The target is a 3-hydroxyacyl-ACP dehydratase from Reichenbachiella, or one domain of it: MKALINRDRITEYIPQKAPIVMIDELLTCTDVEVISQLEVREDNMFVYEGEMTESGLIENIAQTVAAKAGYECHQQQIPVPLGFIGAVSKVSIVQRPKVGSKIRTTVTIKNDVMGIMIISGSSEEDGQPLAHCEMKIMIQQG

The starting binder is an antibody Fv: VH: QVQLVQSGAEVKKPGASVKVSCKAFGYTLTPHYIHWVRQAPGQGLEWVGWIIFKNGITRYAQKFQGRVTMTRDTSISTAYMELSRLRSDDTAVYYCAREESVLLNAIGSWGQGTMVTVSS VL: DIQMTQSPSSVSASVGDRVTIACQASQYIMYFLNWYQQRPGKAPQLLIYAASNLESGVPSRFSGSGSGTDFTLTINSLQPEDFATYYCQQNLDDPYTFGGGTKLEIK

Folding the sequences together gives this model.
Amino acid sequence: MKALINRDRITEYIPQKAPIVMIDELLTCTDVEVISQLEVREDNMFVYEGEMTESGLIENIAQTVAAKAGYECHQQQIPVPLGFIGAVSKVSIVQRPKVGSKIRTTVTIKNDVMGIMIISGSSEEDGQPLAHCEMKIMIQQG
Amino acid sequence: QVQLVQSGAEVKKPGASVKVSCKAFGYTLTPHYIHWVRQAPGQGLEWVGWIIFKNGITRYAQKFQGRVTMTRDTSISTAYMELSRLRSDDTAVYYCAREESVLLNAIGSWGQGTMVTVSS
Amino acid sequence: DIQMTQSPSSVSASVGDRVTIACQASQYIMYFLNWYQQRPGKAPQLLIYAASNLESGVPSRFSGSGSGTDFTLTINSLQPEDFATYYCQQNLDDPYTFGGGTKLEIK
Repeated sequence: MKALINRDRITEYIPQKAPIVMIDELLTCTDVEVISQLEVREDNMFVYEGEMTESGLIENIAQTVAAKAGYECHQQQIPVPLGFIGAVSKVSIVQRPKVGSKIRTTVTIKNDVMGIMIISGSSEEDGQPLAHCEMKIMIQQG
Repeated sequence: QVQLVQSGAEVKKPGASVKVSCKAFGYTLTPHYIHWVRQAPGQGLEWVGWIIFKNGITRYAQKFQGRVTMTRDTSISTAYMELSRLRSDDTAVYYCAREESVLLNAIGSWGQGTMVTVSS
Repeated sequence: DIQMTQSPSSVSASVGDRVTIACQASQYIMYFLNWYQQRPGKAPQLLIYAASNLESGVPSRFSGSGSGTDFTLTINSLQPEDFATYYCQQNLDDPYTFGGGTKLEIK
């Protein structure tokens, strides 16, 4: 699958910069679904003793959401609105991936009303689940 | 109409297990979180846990961790809750309930409830 | 866990009365507060979601208000079918915790 945004340009579409970038590529970006990919590297700040931490998996999901906003606003030539995570819930960490793993993260937009975006995020490696959570993201209209 | 139908009442002895089913009619459960909530006689509502119907990932209230198992069978649109090592204070009506994203994650549909009585 | 405190635990009222029920969260939950009605012998039913939004088919005599930590369910012009127990529930974060309930009895 050809990426919508490749690794060399991903930092143009998210607010994070090295060393805290937690996505390599944006593969799919529709109104309701966003898919990203990341290779787990030894020098990643969320890698400890050869494995990505639970916090890293959650950050990867958050940055996948951020990439959707960046991609859509870039296409429309408008500023990206400020967003804050108001809650992270329904957290389930099945397995921590090792260095060398390629993580595929799927985010589904469940609802976007009353200034709150609710998303469901799931990550996997080769079809095996890694993590799941929901996020309630406050979007500032601005 | 609400289309969550639960299995019938059960009477169990302490130490046994019970498995309650919750079947959707006219709907799939695939996009939903299915919650289990219980109510002891004359008491309020107590959350037991949830299952993501699509992939089977679960979360249980700490009180039930180690005694409850939630599963599902996607081919027949059915969720299950199994509670083991039953005690008399597990006597309650057990409800399955469907979370609705269009209601900002409120529980919008409830099964009719299954009475589980644990007595010696 | 987020604790939900309901008051009063019971109330007696007459048909036509206005009844208010309070619910307080132990921490800020924005507007992620739901109200359920449970008639005797029946499963709970959703009345109000997101603090103030009436579920489809719920009579307009029911209303909800509040945000943050303090919430109110109001029933205007009480009807005989409103005899039930009412629960608030927060759904900001799991576990989705319920209030202790308010039993509404008709005089």

The site lies mostly on strands, where Lys90, Lys110, Glu134 and Lys136 offer charges and Val113, Ile116, Ile118 and Met138 offer nonpolar surface. Binder residues carry H: for the heavy chain or L: for the light, target residues have no prefix, and numbering is sequential along each chain. Each design is compared with the template, the best design so far. Every structure and binding outcome here is computed rather than measured.

Does L:Y31I, in CDR-L1, reduce how well the binder holds the target?

Prediction: No, the hold becomes much firmer. The starting binder cannot be placed reliably, whereas this design settles with L:Ile31 against Ile116. A smaller side chain may fit here better than the tyrosine ring. This design becomes the template.

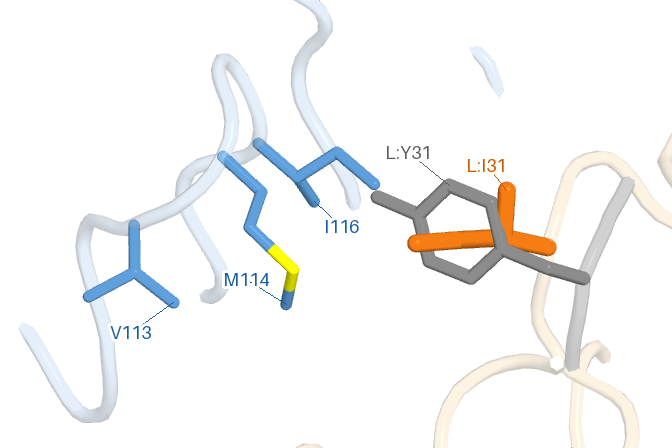
L:Y31I is shown with the old side chain gray, the new one orange, and target residues Val113, Met114 and Ile116 blue. In every panel, a dashed line is a polar contact in that particular model; the text counts only contacts that most of the models share.

Gain, loss or no change from H:E99Q, in CDR-H3?

Prediction: A large loss. H:Glu99 forms salt bridges with Lys90 and Lys110, despite lying near the similarly charged Glu134. With neutral glutamine, no dependable pose emerges, suggesting that attraction to the lysines outweighs any repulsion. The template keeps glutamate.

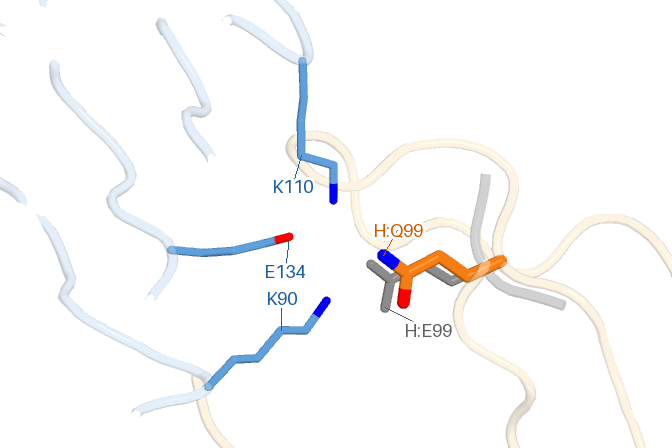
H:E99Q is laid onto the template's pose beside Lys90, Lys110 and Glu134.

After L:I31L, in CDR-L1, does the binder attach better than before?

Prediction: No, it attaches less well. Leucine rests against Ile116 as isoleucine does, but elsewhere H:Asn105 loses its hydrogen bond to Lys110. The local contacts do not explain the decline, and the swap is dropped.

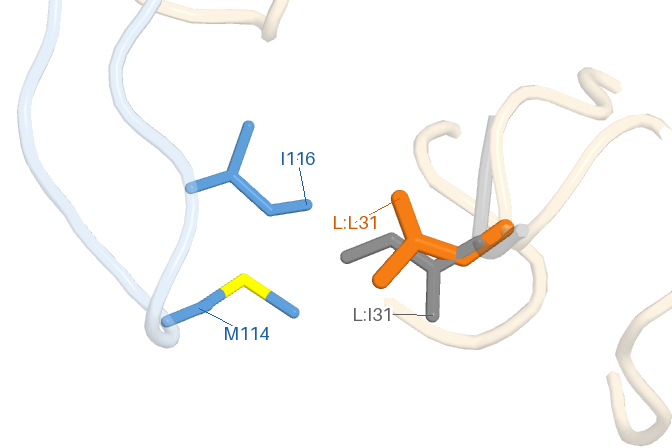
L:I31L appears with Met114 and Ile116.

Is H:I52L, in CDR-H2, a gain, a loss or neutral for binding?

Prediction: A gain. H:Ile52 sits against His132, while leucine only grazes it, so the contacts offer no clear reason for the improvement. The swap joins L:Y31I in the template.

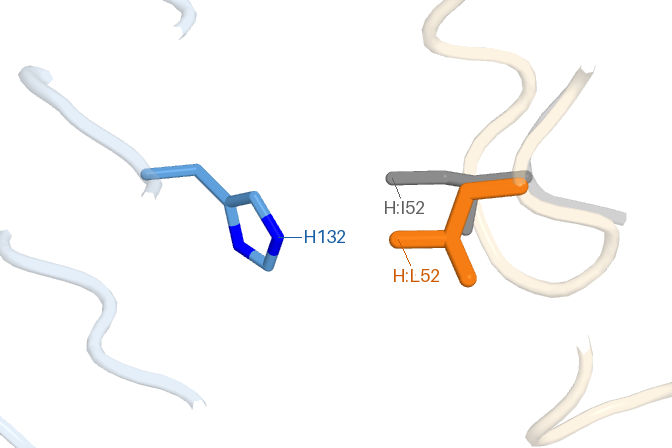
H:I52L is shown beside His132.

What's the binding verdict on L:F32E, in CDR-L1?

Prediction: Unfavorable, with weaker binding. L:Phe32 lies against both Ile116 and Lys136. Glutamate still touches Lys136 and adds a salt bridge to it, but gives up Ile116. Elsewhere, L:Met30 leaves Met138, H:Leu104 trades Asn111 for Ile116 and Lys136, and H:Ser101 bonds to Asn111 through its side chain instead of its backbone. The new charge pair seemingly cannot repay the disturbed packing, and phenylalanine stays.

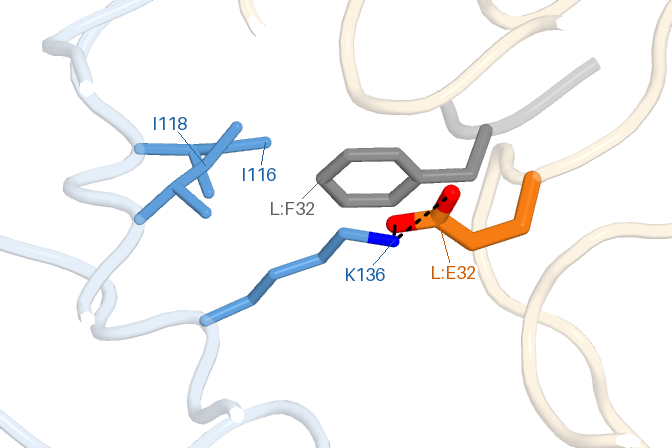
L:F32E appears with Ile116, Ile118 and Lys136.

Does H:S101Q, in CDR-H3, loosen the binder's hold?

Prediction: No, the hold is essentially unaffected. Both residues touch Lys110 and make a backbone hydrogen bond to Asn111. Glutamine adds a hydrogen bond to the backbone of Lys110, perhaps offset by the cost of ordering a longer side chain. The template keeps serine.

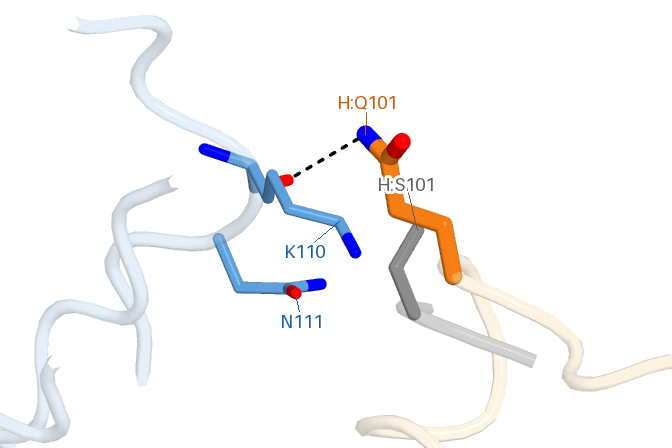
H:S101Q is shown with Lys110 and Asn111.

Gain, loss or no change from L:M30N, in CDR-L1?

Prediction: No real change. L:Met30 lies against Gly86 and Met138, while the shorter, polar asparagine merely brushes Met138. That packing appears dispensable, though the swap is not carried forward.

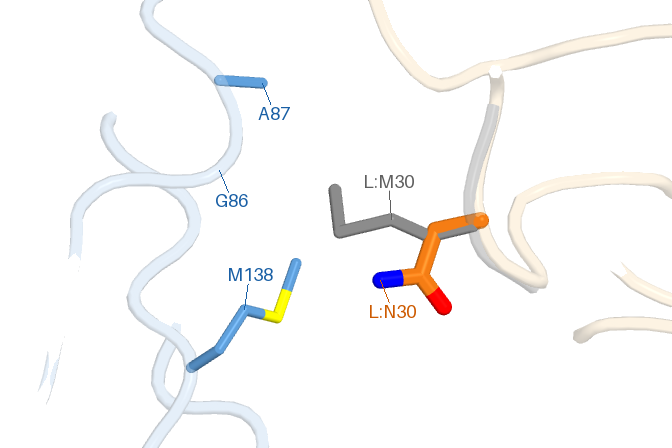
L:M30N appears beside Gly86, Ala87 and Met138.

Does the binder attach better after L:F32Y, in CDR-L1?

Prediction: No, it attaches far less well. Tyrosine keeps the ring's contacts with Ile116 and Lys136, while L:Asp94 stops packing against Lys90. The added hydroxyl may be hard to accommodate, which would fit the loss with polar glutamate, but the contacts do not explain so large a drop. The template is unchanged.

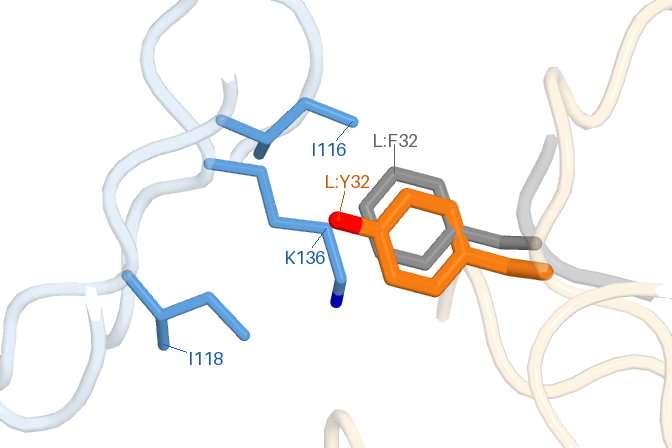
L:F32Y is shown with Ile116, Ile118 and Lys136.

Should H:E99D, in CDR-H3, be labelled gain, loss or neutral?

Prediction: Loss, and a large one. In this template H:Glu99 pairs with Lys90 and remains near Glu134. Aspartate keeps the charge but is one carbon shorter, and the binder can no longer be placed with confidence. Together with the glutamine result, this suggests that the position needs both charge and reach. Glutamate stays.

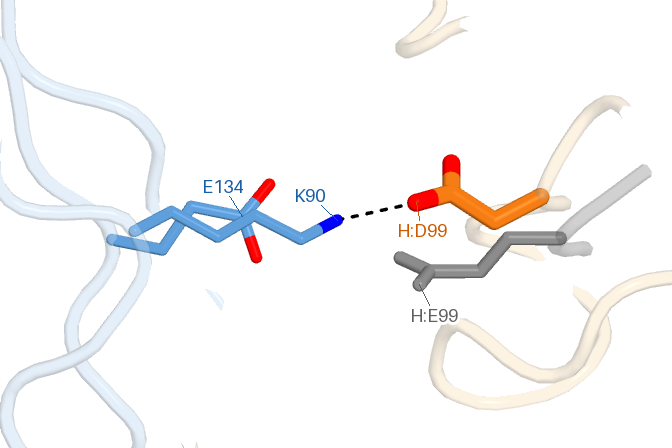
H:E99D appears with Lys90 and Glu134.

What's the binding verdict on H:W50D, in CDR-H2?

Prediction: Unfavorable, as binding weakens. H:Trp50 presses against Lys90, whereas aspartate finds no lasting partner. H:Tyr33 also loses its hydrogen bond and packing with Glu134, H:Arg59 comes against Lys90, and L:Asp94 replaces L:Asp93 on Ser89. A broad ring probably supports the lysine and its surroundings in a way a short acid cannot. The swap is dropped.

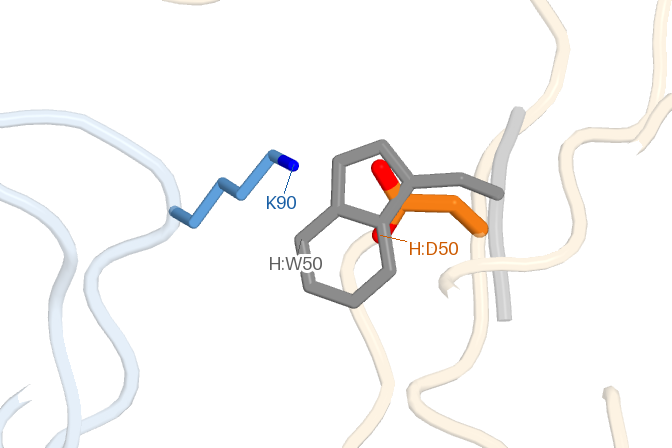
H:W50D is shown with Lys90.

Does H:Y33L, in CDR-H1, reduce the hold on the target?

Prediction: Yes, the hold is greatly reduced. H:Tyr33 rests against Lys90 and Glu134 and forms hydrogen bonds with His132 and Glu134. Leucine retains only the Lys90 contact. The missing hydroxyl is a likely cause, although this swap removes the ring as well. Tyrosine stays.

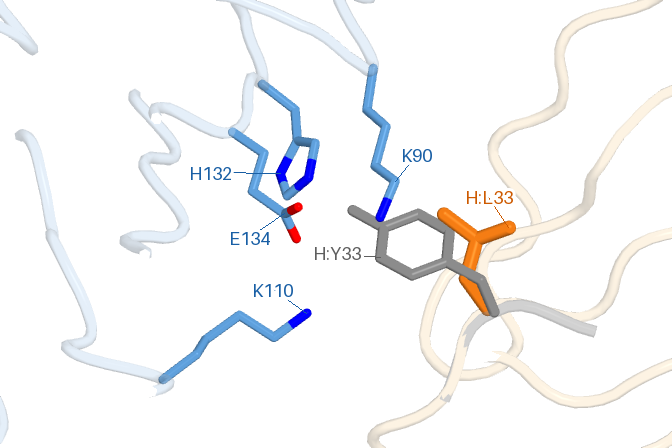
H:Y33L appears among Lys90, Lys110, His132 and Glu134.

Gain, loss or no change from L:Y96N, in CDR-L3?

Prediction: A loss. L:Tyr96 forms a hydrogen bond with Lys90, while asparagine, presumably too short to reach, makes no consistent target contact. Packing of L:Asp93 on Ser89 and of L:Asp94 on Lys90 also disappears. The template keeps tyrosine.

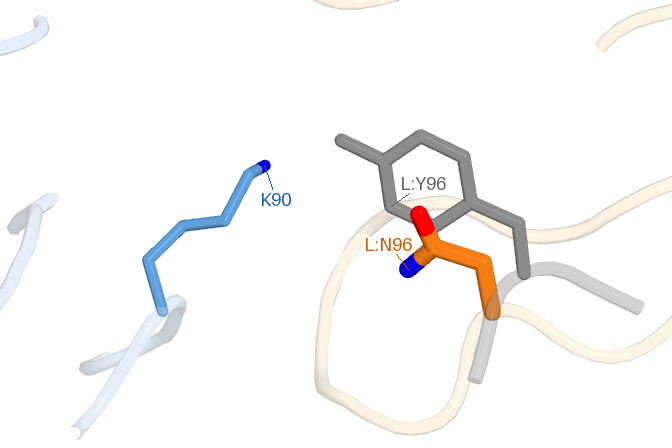
L:Y96N is shown beside Lys90.

With H:Leu52 now in the template, does the binder attach better after L:I31L?

Prediction: No, about as before. Either residue lies against Ile116. The same swap is a loss on the earlier template, so its effect may depend on context or reflect variation in the predictions. Isoleucine is retained.

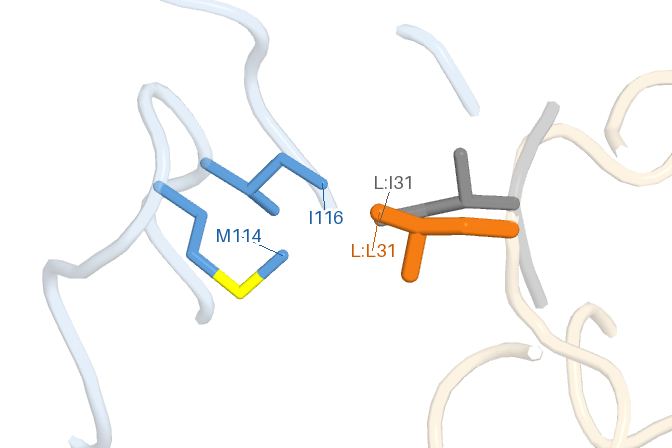
L:I31L is drawn with Met114 and Ile116.

Is L:I31Q, in CDR-L1, a gain, a loss or neutral?

Prediction: Neutral. Glutamine meets Ile116 just as isoleucine does, despite its polar tip. Across the residues tried here, moderate size seems to matter more than strictly nonpolar character. The template is unchanged.

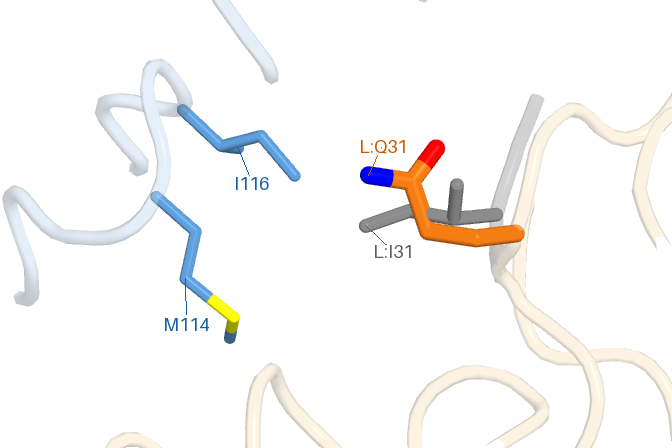
L:I31Q appears beside Met114 and Ile116.

What's the binding verdict on H:L104Y, in CDR-H3?

Prediction: Indifferent, with no real change. Leucine and tyrosine both cover Asn111, Val113 and Ile118. This patch apparently has room for a ring without rewarding it, and leucine stays.

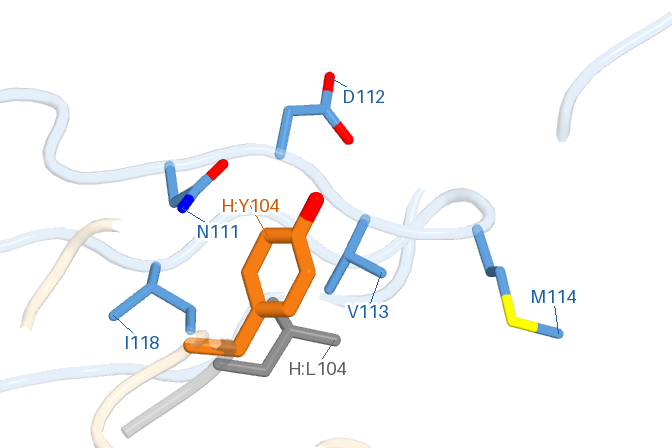
H:L104Y is shown with Asn111, Asp112, Val113, Met114 and Ile118.

The best design overall carries L:Y31I and H:I52L: VH: QVQLVQSGAEVKKPGASVKVSCKAFGYTLTPHYIHWVRQAPGQGLEWVGWILFKNGITRYAQKFQGRVTMTRDTSISTAYMELSRLRSDDTAVYYCAREESVLLNAIGSWGQGTMVTVSS VL: DIQMTQSPSSVSASVGDRVTIACQASQYIMIFLNWYQQRPGKAPQLLIYAASNLESGVPSRFSGSGSGTDFTLTINSLQPEDFATYYCQQNLDDPYTFGGGTKLEIK

It is predicted to bind far better than the start, with moderate confidence in the modelled interface.

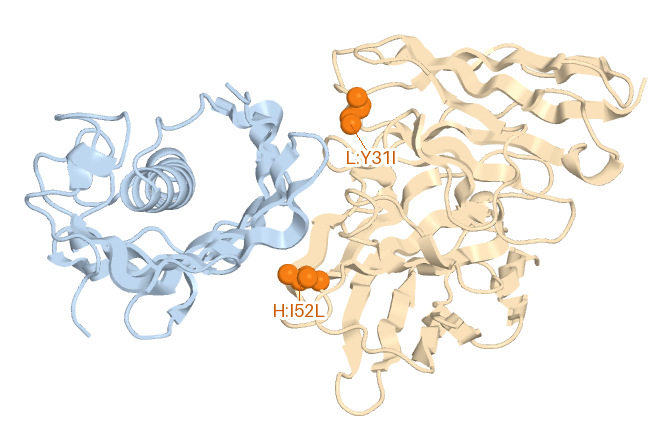
The whole complex shows the target in pale blue, the binder in pale orange, and the side chains that differ from the start as orange spheres.

Against this target, the predictions favor a binder that surrounds Lys90. That means glutamate at H:99 for a salt bridge, tryptophan at H:50 for packing, tyrosine at L:96 for a hydrogen bond, and tyrosine at H:33, which also bonds to His132 and Glu134. Around Ile116 and Lys136, they favor phenylalanine at L:32 beside a medium-sized residue, such as isoleucine or glutamine, at L:31. Leucine is preferred to isoleucine at H:52 for reasons the contacts leave open, while L:30, H:101 and H:104 each tolerate the one alternative tried.

The predictions argue against neutralizing or shortening H:Glu99, replacing the rings around Lys90 with smaller side chains, placing tyrosine at L:31, or adding polarity at L:32. An extra salt bridge or hydrogen bond does not by itself improve predicted binding, so each should be weighed against the contacts it displaces.